Researcher: The target is a DUF3221 domain-containing protein from Bacillaceae. Where does our antibody Fv sit on it?

Target sequence: MKKYLIFSFILFFLLPTGCSVKGEYDIKGTVMEVESSSILVEDEKLGLIWLSLPDGTDGRDFEKGQSVTVWTDGKVRESYPLQGTALNIEIIK

Starting Fv: VH: EVQLVQSGAEVKKPGESLKISCKGSGYTNYYVLIGWVRQMPGKGLEWMGIIDLNRDQKRYSPSFQGQVTISADKSITTAYLQWSSLKASDTAMYYCARLYFGPSNTSIHWGQGTLVTVSS VL: DIVMTQTPLSSPVTLGQPASISCRSSQSLDDDNGNSSLYWLQQRPGQPPRLLIYEASNRASGVPDRFSGSGAGTDFTLKISRVEAEDVGVYYCMQNYKDPITFGGGTKVEIK

A model of the two together, with the target as the first chain:
Amino acid sequence: MKKYLIFSFILFFLLPTGCSVKGEYDIKGTVMEVESSSILVEDEKLGLIWLSLPDGTDGRDFEKGQSVTVWTDGKVRESYPLQGTALNIEIIK
Amino acid sequence: EVQLVQSGAEVKKPGESLKISCKGSGYTNYYVLIGWVRQMPGKGLEWMGIIDLNRDQKRYSPSFQGQVTISADKSITTAYLQWSSLKASDTAMYYCARLYFGPSNTSIHWGQGTLVTVSS
Amino acid sequence: DIVMTQTPLSSPVTLGQPASISCRSSQSLDDDNGNSSLYWLQQRPGQPPRLLIYEASNRASGVPDRFSGSGAGTDFTLKISRVEAEDVGVYYCMQNYKDPITFGGGTKVEIK
């Protein structure tokens, strides 16, 4: 589910400067599987989603069981598992 | 290797309940997806639904929503398919399958099938 | 739901001759990566189904190279270059582009 509740605060201070603004993550979950160009993440609300990785990101930088936060392009294909595109990923601890 | 062993054939009467099982072994993944497929005599394959065994989360094909219950017991790596009141039209072969749909690889491992016969 | 339509319904074939099975989907099965979420299954008489082809054109492990898949978008084909006796059975296309998974109606391959 996309998070747009921050728009009211953005009216005060956020200027669109291309893709430079780092907002709320779209997905927070556990890495369930890794492949060279994708990771499978289990999000508490969405369930299982394959996320294609940005160019230059290697899936081997991730391990099963890691917690991650992910920013997506907002598009989710409703296969099972779900499929989407990661724009940025951060490992939590 | 992944192996799925289903419970044995069943002969039932209309109105009786039934719960059939699909016990898996050989899983190496952090998650397990089990699907159920119906095949009526002489007919093609019909997708019934899928369950994430470890999360006990399930999704049904629309024509089967409310018609059957899919469930799991992750402590014994087993998925179940259940009817509260069988009909003669439930006579069919039922397969379970472990599903892996990765971006670079797909694997599907099938159970041997459970024949359910419902007749008066 | 995505409707999968197979033709022909039955394909009687002389041993050693080719067979060709068509599958058409009600919408494109192509993902953003250029892959098609289209799968081919084989079901021999009295047996469970078996995965032959995943993502339109990739043979699953242990599948002989006489089986090949092709196509994209809404039109897909499974070919058997030289039919052998063990290829008798029913072939299904299957999609996982969009939940729920759906099957084609099946194509029976038999020896004439």

Modeller: It covers strands where acidic E33, E35 and E42 lie among hydrophobic M32, L40, L48 and W50, along with nearby loops, including R77 to P81. The structures are computed, so every effect on binding is a prediction, not a measurement. Antibody residues are marked heavy-chain or light-chain and numbered sequentially along each chain; other residues are the target's. Each variant is compared with the baseline, the best design so far.

Researcher: What happens with heavy-chain Y30->T and R59->H?

Modeller: The pair is predicted to strengthen binding and becomes the baseline. The tyrosine lay against M32, K64 and G65. Threonine keeps the K64 contact, hydrogen-bonds to the M32 backbone and uses its own backbone to bond with E33. Histidine rests against Y80, as arginine did. Heavy-chain R55 also gains hydrogen bonds to the D43 and E44 backbones. Neither change can be credited alone.

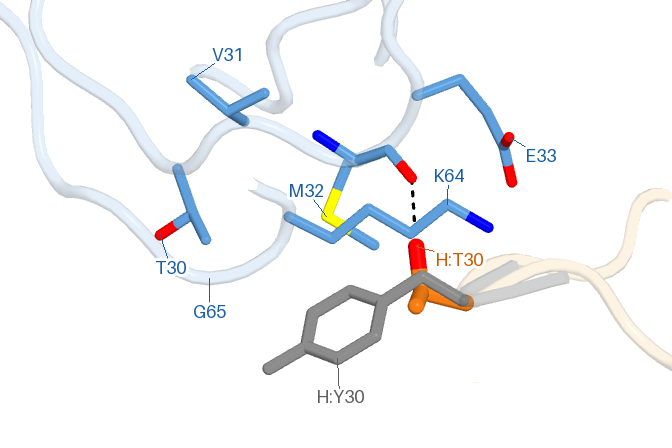
Heavy-chain Y30->T is shown near target M32, E33, K64 and G65, with the old side chain gray, the new one orange and target residues blue. Each close-up shows one of several predicted models, with close polar atoms joined by dashes; some don't hold up in repeat predictions, and the text doesn't count them.

Researcher: What about light-chain D31->N and Y97->L?

Modeller: This variant is predicted to bind more weakly, so the baseline stays. Asparagine lies against R77, which aspartate only grazed. Leucine still contacts R77, but the backbone hydrogen bond to it gives way to one with S79. An aromatic ring may suit arginine's flat charged group better, although the pairing leaves that uncertain.

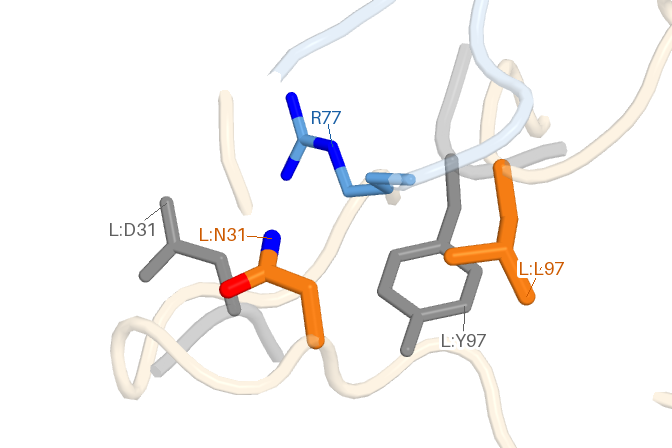
Light-chain Y97->L and D31->N are shown beside target R77.

Researcher: And light-chain D99->G on its own?

Modeller: It is expected to enhance affinity and is carried forward. Both residues make the same backbone-to-backbone hydrogen bond with E78, so the contacts do not explain the gain. Glycine may help by removing a negative charge near that glutamate, or by letting the loop bend more comfortably.

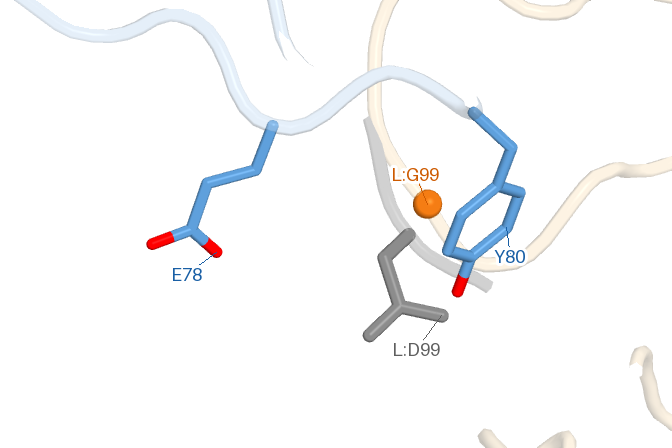
Light-chain D99->G is shown with target E78 and Y80.

Researcher: How do heavy-chain N29->S and Y100->R fare?

Modeller: Predicted binding is about the same, and neither is kept. Serine gives up asparagine's hydrogen bond to E33, and heavy-chain T30 loses its bond to M32. Arginine replaces tyrosine's faint contacts with a salt bridge to E33, but also approaches positively charged K64. The gains and costs may cancel.

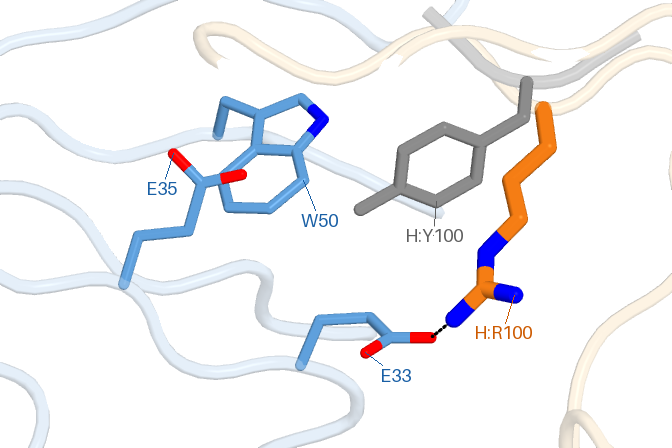
Heavy-chain Y100->R is shown near target E33, E35 and W50.

Researcher: What follows from heavy-chain I50->R with light-chain N96->D?

Modeller: The modelled interface deteriorates sharply, and the baseline stands. Arginine keeps isoleucine's contact with Y80 and adds a hydrogen bond to its backbone, while aspartate loses the bond asparagine made to that backbone. Heavy-chain L33 trades L48 for Y80, and light-chain I101 loses touch with Y80. Two new charges may be hard to accommodate around this ring, since burying a charge strips away its water.

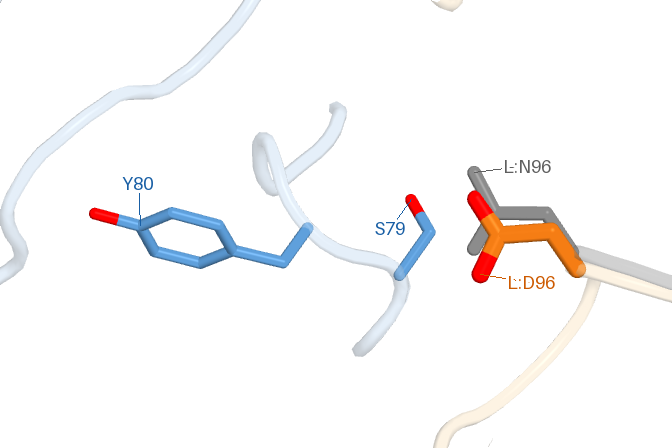
Light-chain N96->D is shown beside target S79 and Y80.

Researcher: Does light-chain D31->S make a difference?

Modeller: Expected affinity is essentially unchanged, so aspartate stays. Both side chains only brush R77, which suggests that this position contributes little.

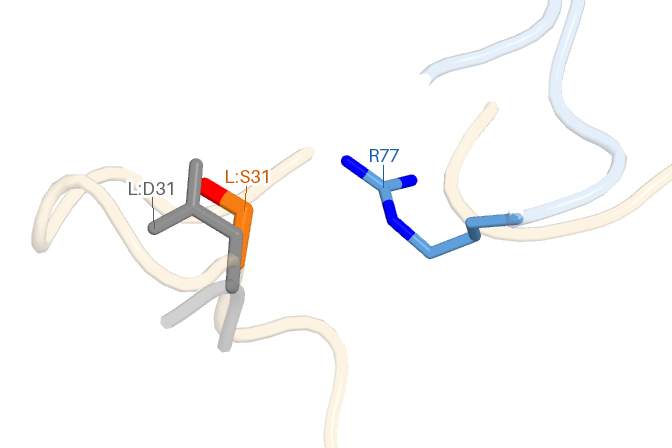
Light-chain D31->S is shown with target R77.

Researcher: What does heavy-chain R55->Y do?

Modeller: Predicted binding holds level, and the baseline remains. Arginine made a salt bridge with E42, bonded to the D43 and E44 backbones and reached G47. Tyrosine simply rests against E42. Those polar links may be worth less than they appear, perhaps because water competes for them.

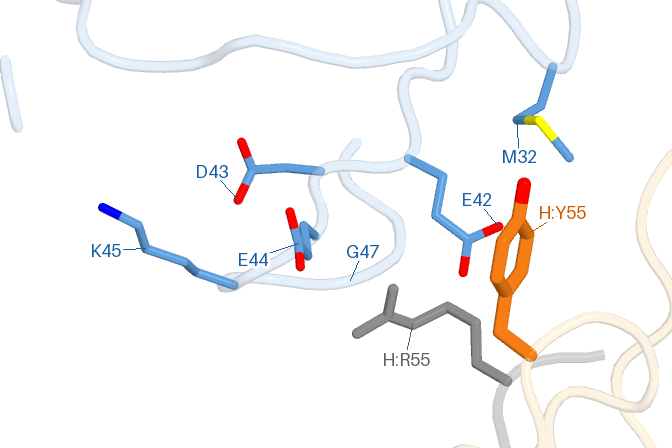
Heavy-chain R55->Y is shown near target E42, D43, E44 and G47.

Researcher: And heavy-chain P103->I with light-chain I101->F?

Modeller: Together they are expected to reduce affinity and are set aside. Proline sat against E35 and W50; isoleucine keeps W50 and bonds to E35 through its backbone. Phenylalanine contacts Y80, as its predecessor did, while P81 exchanges heavy-chain L33 for heavy-chain Y31 as a partner. Lost proline rigidity or extra bulk beside Y80 could be responsible.

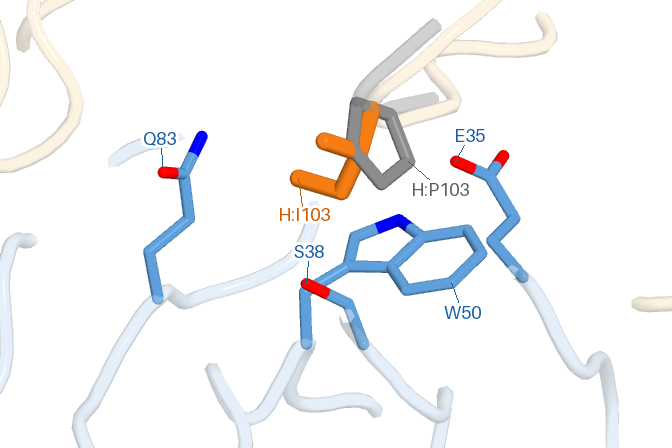
Heavy-chain P103->I is shown with target E35, S38, W50 and Q83.

Researcher: How about heavy-chain R55->K with light-chain N96->D?

Modeller: That combination is predicted to weaken binding, so neither is adopted. Lysine touches E42 without arginine's salt bridge or hydrogen bonds. Aspartate here retains the bond to the Y80 backbone. Since tyrosine shed the same arginine links harmlessly, suspicion falls on the new negative charge, though no variant isolates it.

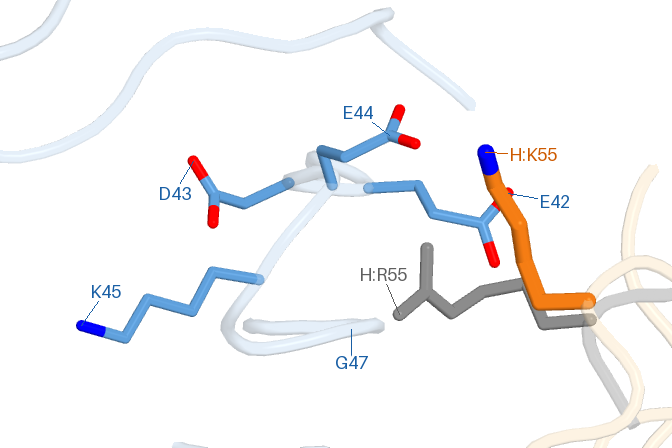
Heavy-chain R55->K is shown beside target E42, D43, E44 and G47.

Researcher: What comes of heavy-chain R55->H and H59->Y?

Modeller: The modelled interface is about as good as before, leaving the baseline in place. The new histidine contacts and hydrogen-bonds to E42, replacing arginine's wider network. Tyrosine takes over the contact with Y80. Both positions seem to accept quite different side chains.

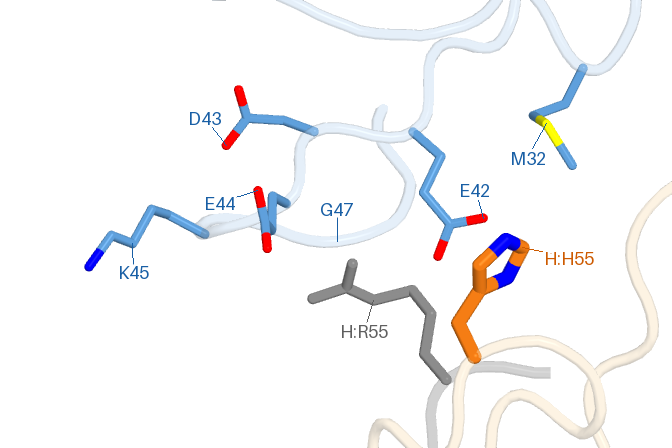
Heavy-chain R55->H is shown near target E42, D43, E44 and G47.

Researcher: What about heavy-chain T30->Y and R55->L?

Modeller: This variant is predicted to bind more tightly and becomes the baseline. The restored tyrosine exchanges threonine's hydrogen bonds for contact with M32, K64 and G65. Leucine gives up arginine's polar links and lies against E42 and E44, whose side chains have nonpolar stems. Meanwhile, heavy-chain N54 gains a hydrogen bond to E42, and heavy-chain Q57 gains one to the K45 backbone. Leucine may let its neighbours settle closer, but the two changes cannot be separated.

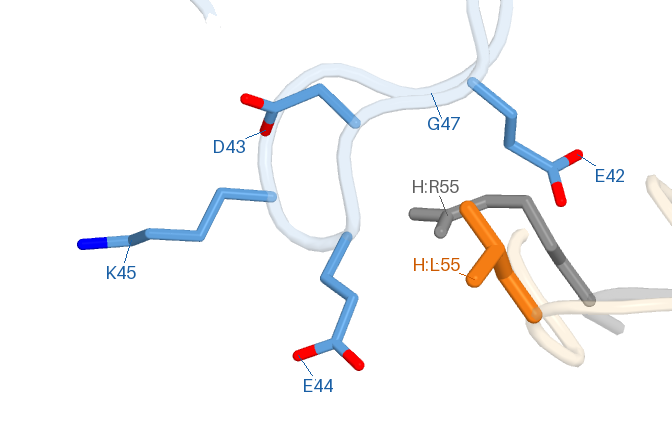
Heavy-chain R55->L is shown with target E42, D43, E44 and K45.

Researcher: How does heavy-chain N105->D compare?

Modeller: Predicted affinity hardly moves, and the change is not kept. Asparagine only skimmed E35, and aspartate has no lasting target contact, so its charge probably lies too far out to matter.

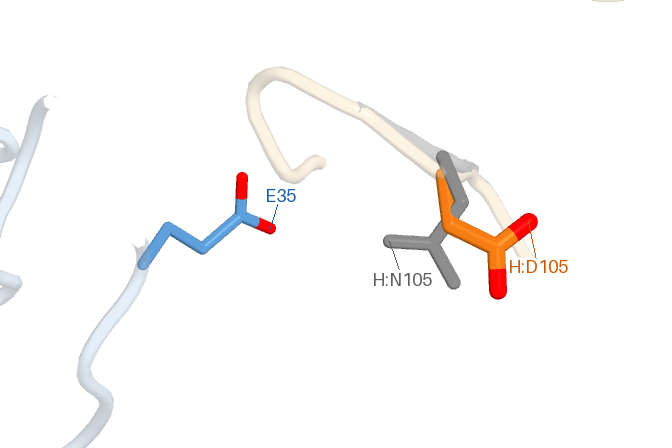
Heavy-chain N105->D is shown with target E35.

Researcher: And heavy-chain Y30->T together with Y31->F?

Modeller: Binding is expected to stay similar, so both tyrosines remain. Threonine now only grazes M32, giving up K64 and G65. Phenylalanine preserves the contacts with M32, L40 and L48 and adds E33. That suggests the ring matters more than the hydroxyl on this hydrophobic patch.

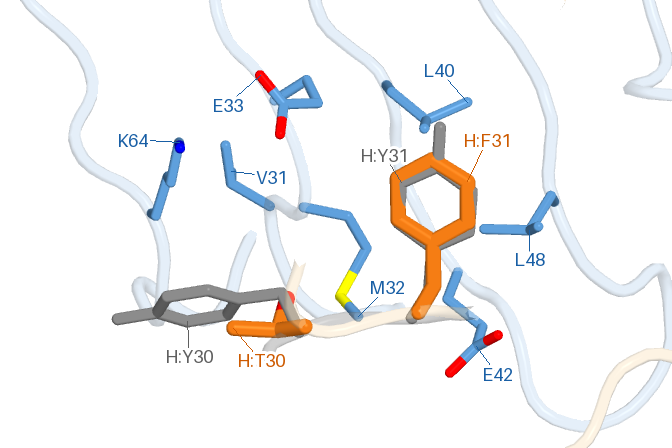
Heavy-chain Y31->F and Y30->T are shown among target M32, E33, L40, L48 and K64.

Researcher: What happens with heavy-chain Y30->L and light-chain D31->S?

Modeller: There is no appreciable shift in predicted binding, and the baseline holds. Leucine covers M32 and K64 but misses G65, while serine, like aspartate, scarcely reaches R77. An aromatic ring appears optional at heavy-chain position 30.

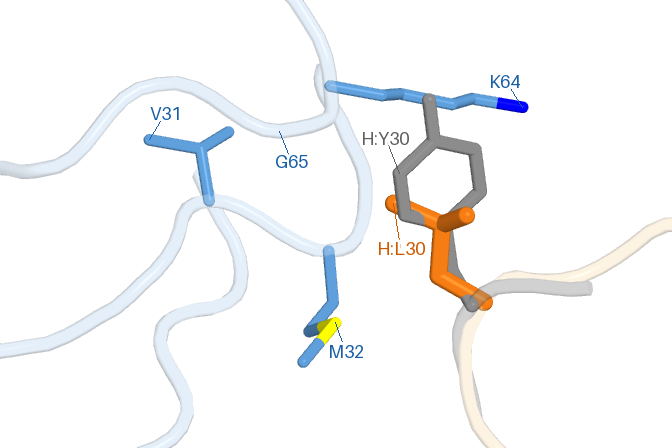
Heavy-chain Y30->L is shown near target V31, M32, K64 and G65.

Researcher: How do heavy-chain N54->L and light-chain Y97->S turn out?

Modeller: They are predicted to weaken binding and are dropped. Leucine cannot make asparagine's side-chain hydrogen bond to E42 and has only marginal contact there. Serine hydrogen-bonds to R77 but loses tyrosine's packing against it. Light-chain L29 and D31 pick up R77 contacts, apparently without compensating, and heavy-chain Y31 loses M32. Either change could carry the cost.

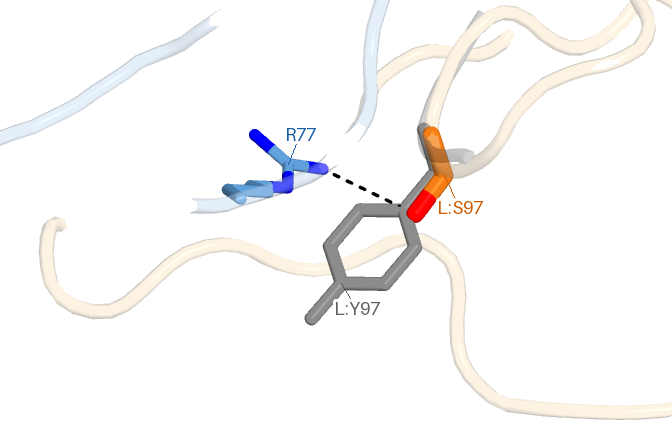
Light-chain Y97->S is shown beside target R77.

Researcher: What about heavy-chain D52->P with light-chain N96->R?

Modeller: This variant is predicted to bind far more weakly and is not kept. Proline retains the L48 contact and removes a negative charge near E42, yet heavy-chain N54 loses E42 and heavy-chain L55 loses E44. Arginine still bonds to the Y80 backbone, and heavy-chain Y100 gains contacts with E35 and W50. Proline may distort its loop, or arginine's size and charge may fit poorly beside Y80.

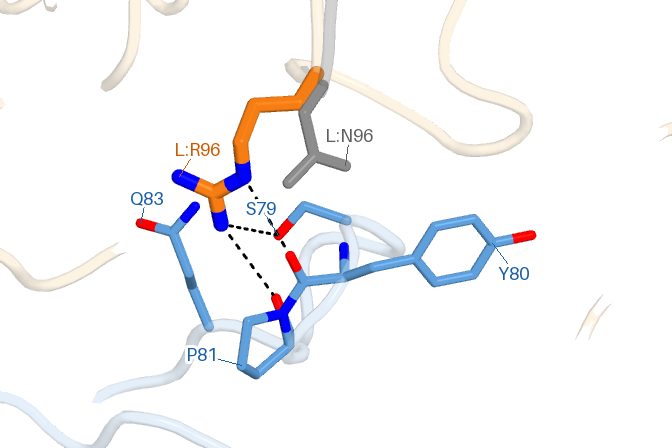
Light-chain N96->R is shown with target S79, Y80, P81 and Q83.

Researcher: Which design comes out best overall?

Modeller: The one that differs from the start by heavy-chain R55->L, heavy-chain R59->H and light-chain D99->G. It is predicted to bind far more tightly than the starting Fv, and its interface is modelled with confidence.

Final Fv: VH: EVQLVQSGAEVKKPGESLKISCKGSGYTNYYVLIGWVRQMPGKGLEWMGIIDLNLDQKHYSPSFQGQVTISADKSITTAYLQWSSLKASDTAMYYCARLYFGPSNTSIHWGQGTLVTVSS VL: DIVMTQTPLSSPVTLGQPASISCRSSQSLDDDNGNSSLYWLQQRPGQPPRLLIYEASNRASGVPDRFSGSGAGTDFTLKISRVEAEDVGVYYCMQNYKGPITFGGGTKVEIK

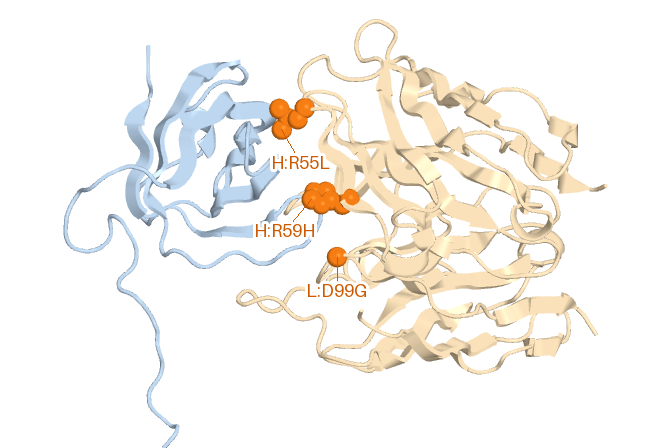
The whole final complex is shown with the target pale blue, the binder pale orange and side chains that differ from the start as orange spheres.

Researcher: So what does this target want from a binder?

Modeller: The predictions favor hydrophobic contact bordered by hydrogen bonds from uncharged residues. On the strands, that means an aromatic ring at heavy-chain position 31 over M32, L40 and L48, with heavy-chain L33 against L48 and P81. Heavy-chain P103 rests on W50, while heavy-chain F101 bonds to W50 through its backbone and heavy-chain S104 bonds to E35. Around E42, the favored design combines heavy-chain N54 as a hydrogen-bond partner with nonpolar heavy-chain L55.

On the R77 to P81 loop, they favor heavy-chain I50, heavy-chain H59 and light-chain I101 around Y80, neutral light-chain N96 at its backbone, aromatic light-chain Y97 against R77, and glycine at light-chain position 99. Only that glycine shows a predicted benefit in isolation. Heavy-chain positions 30 and 105 and light-chain position 31 look tolerant.

The predictions argue against a charge at light-chain position 96 or heavy-chain position 50, losing the ring at light-chain position 97, leucine at heavy-chain position 54 and extra bulk at light-chain position 101. The same goes for adding proline at heavy-chain position 52 or removing it at heavy-chain position 103, though all these cautions come from paired changes. Acidic as the site is, salt bridges to its glutamates bring no clear predicted advantage.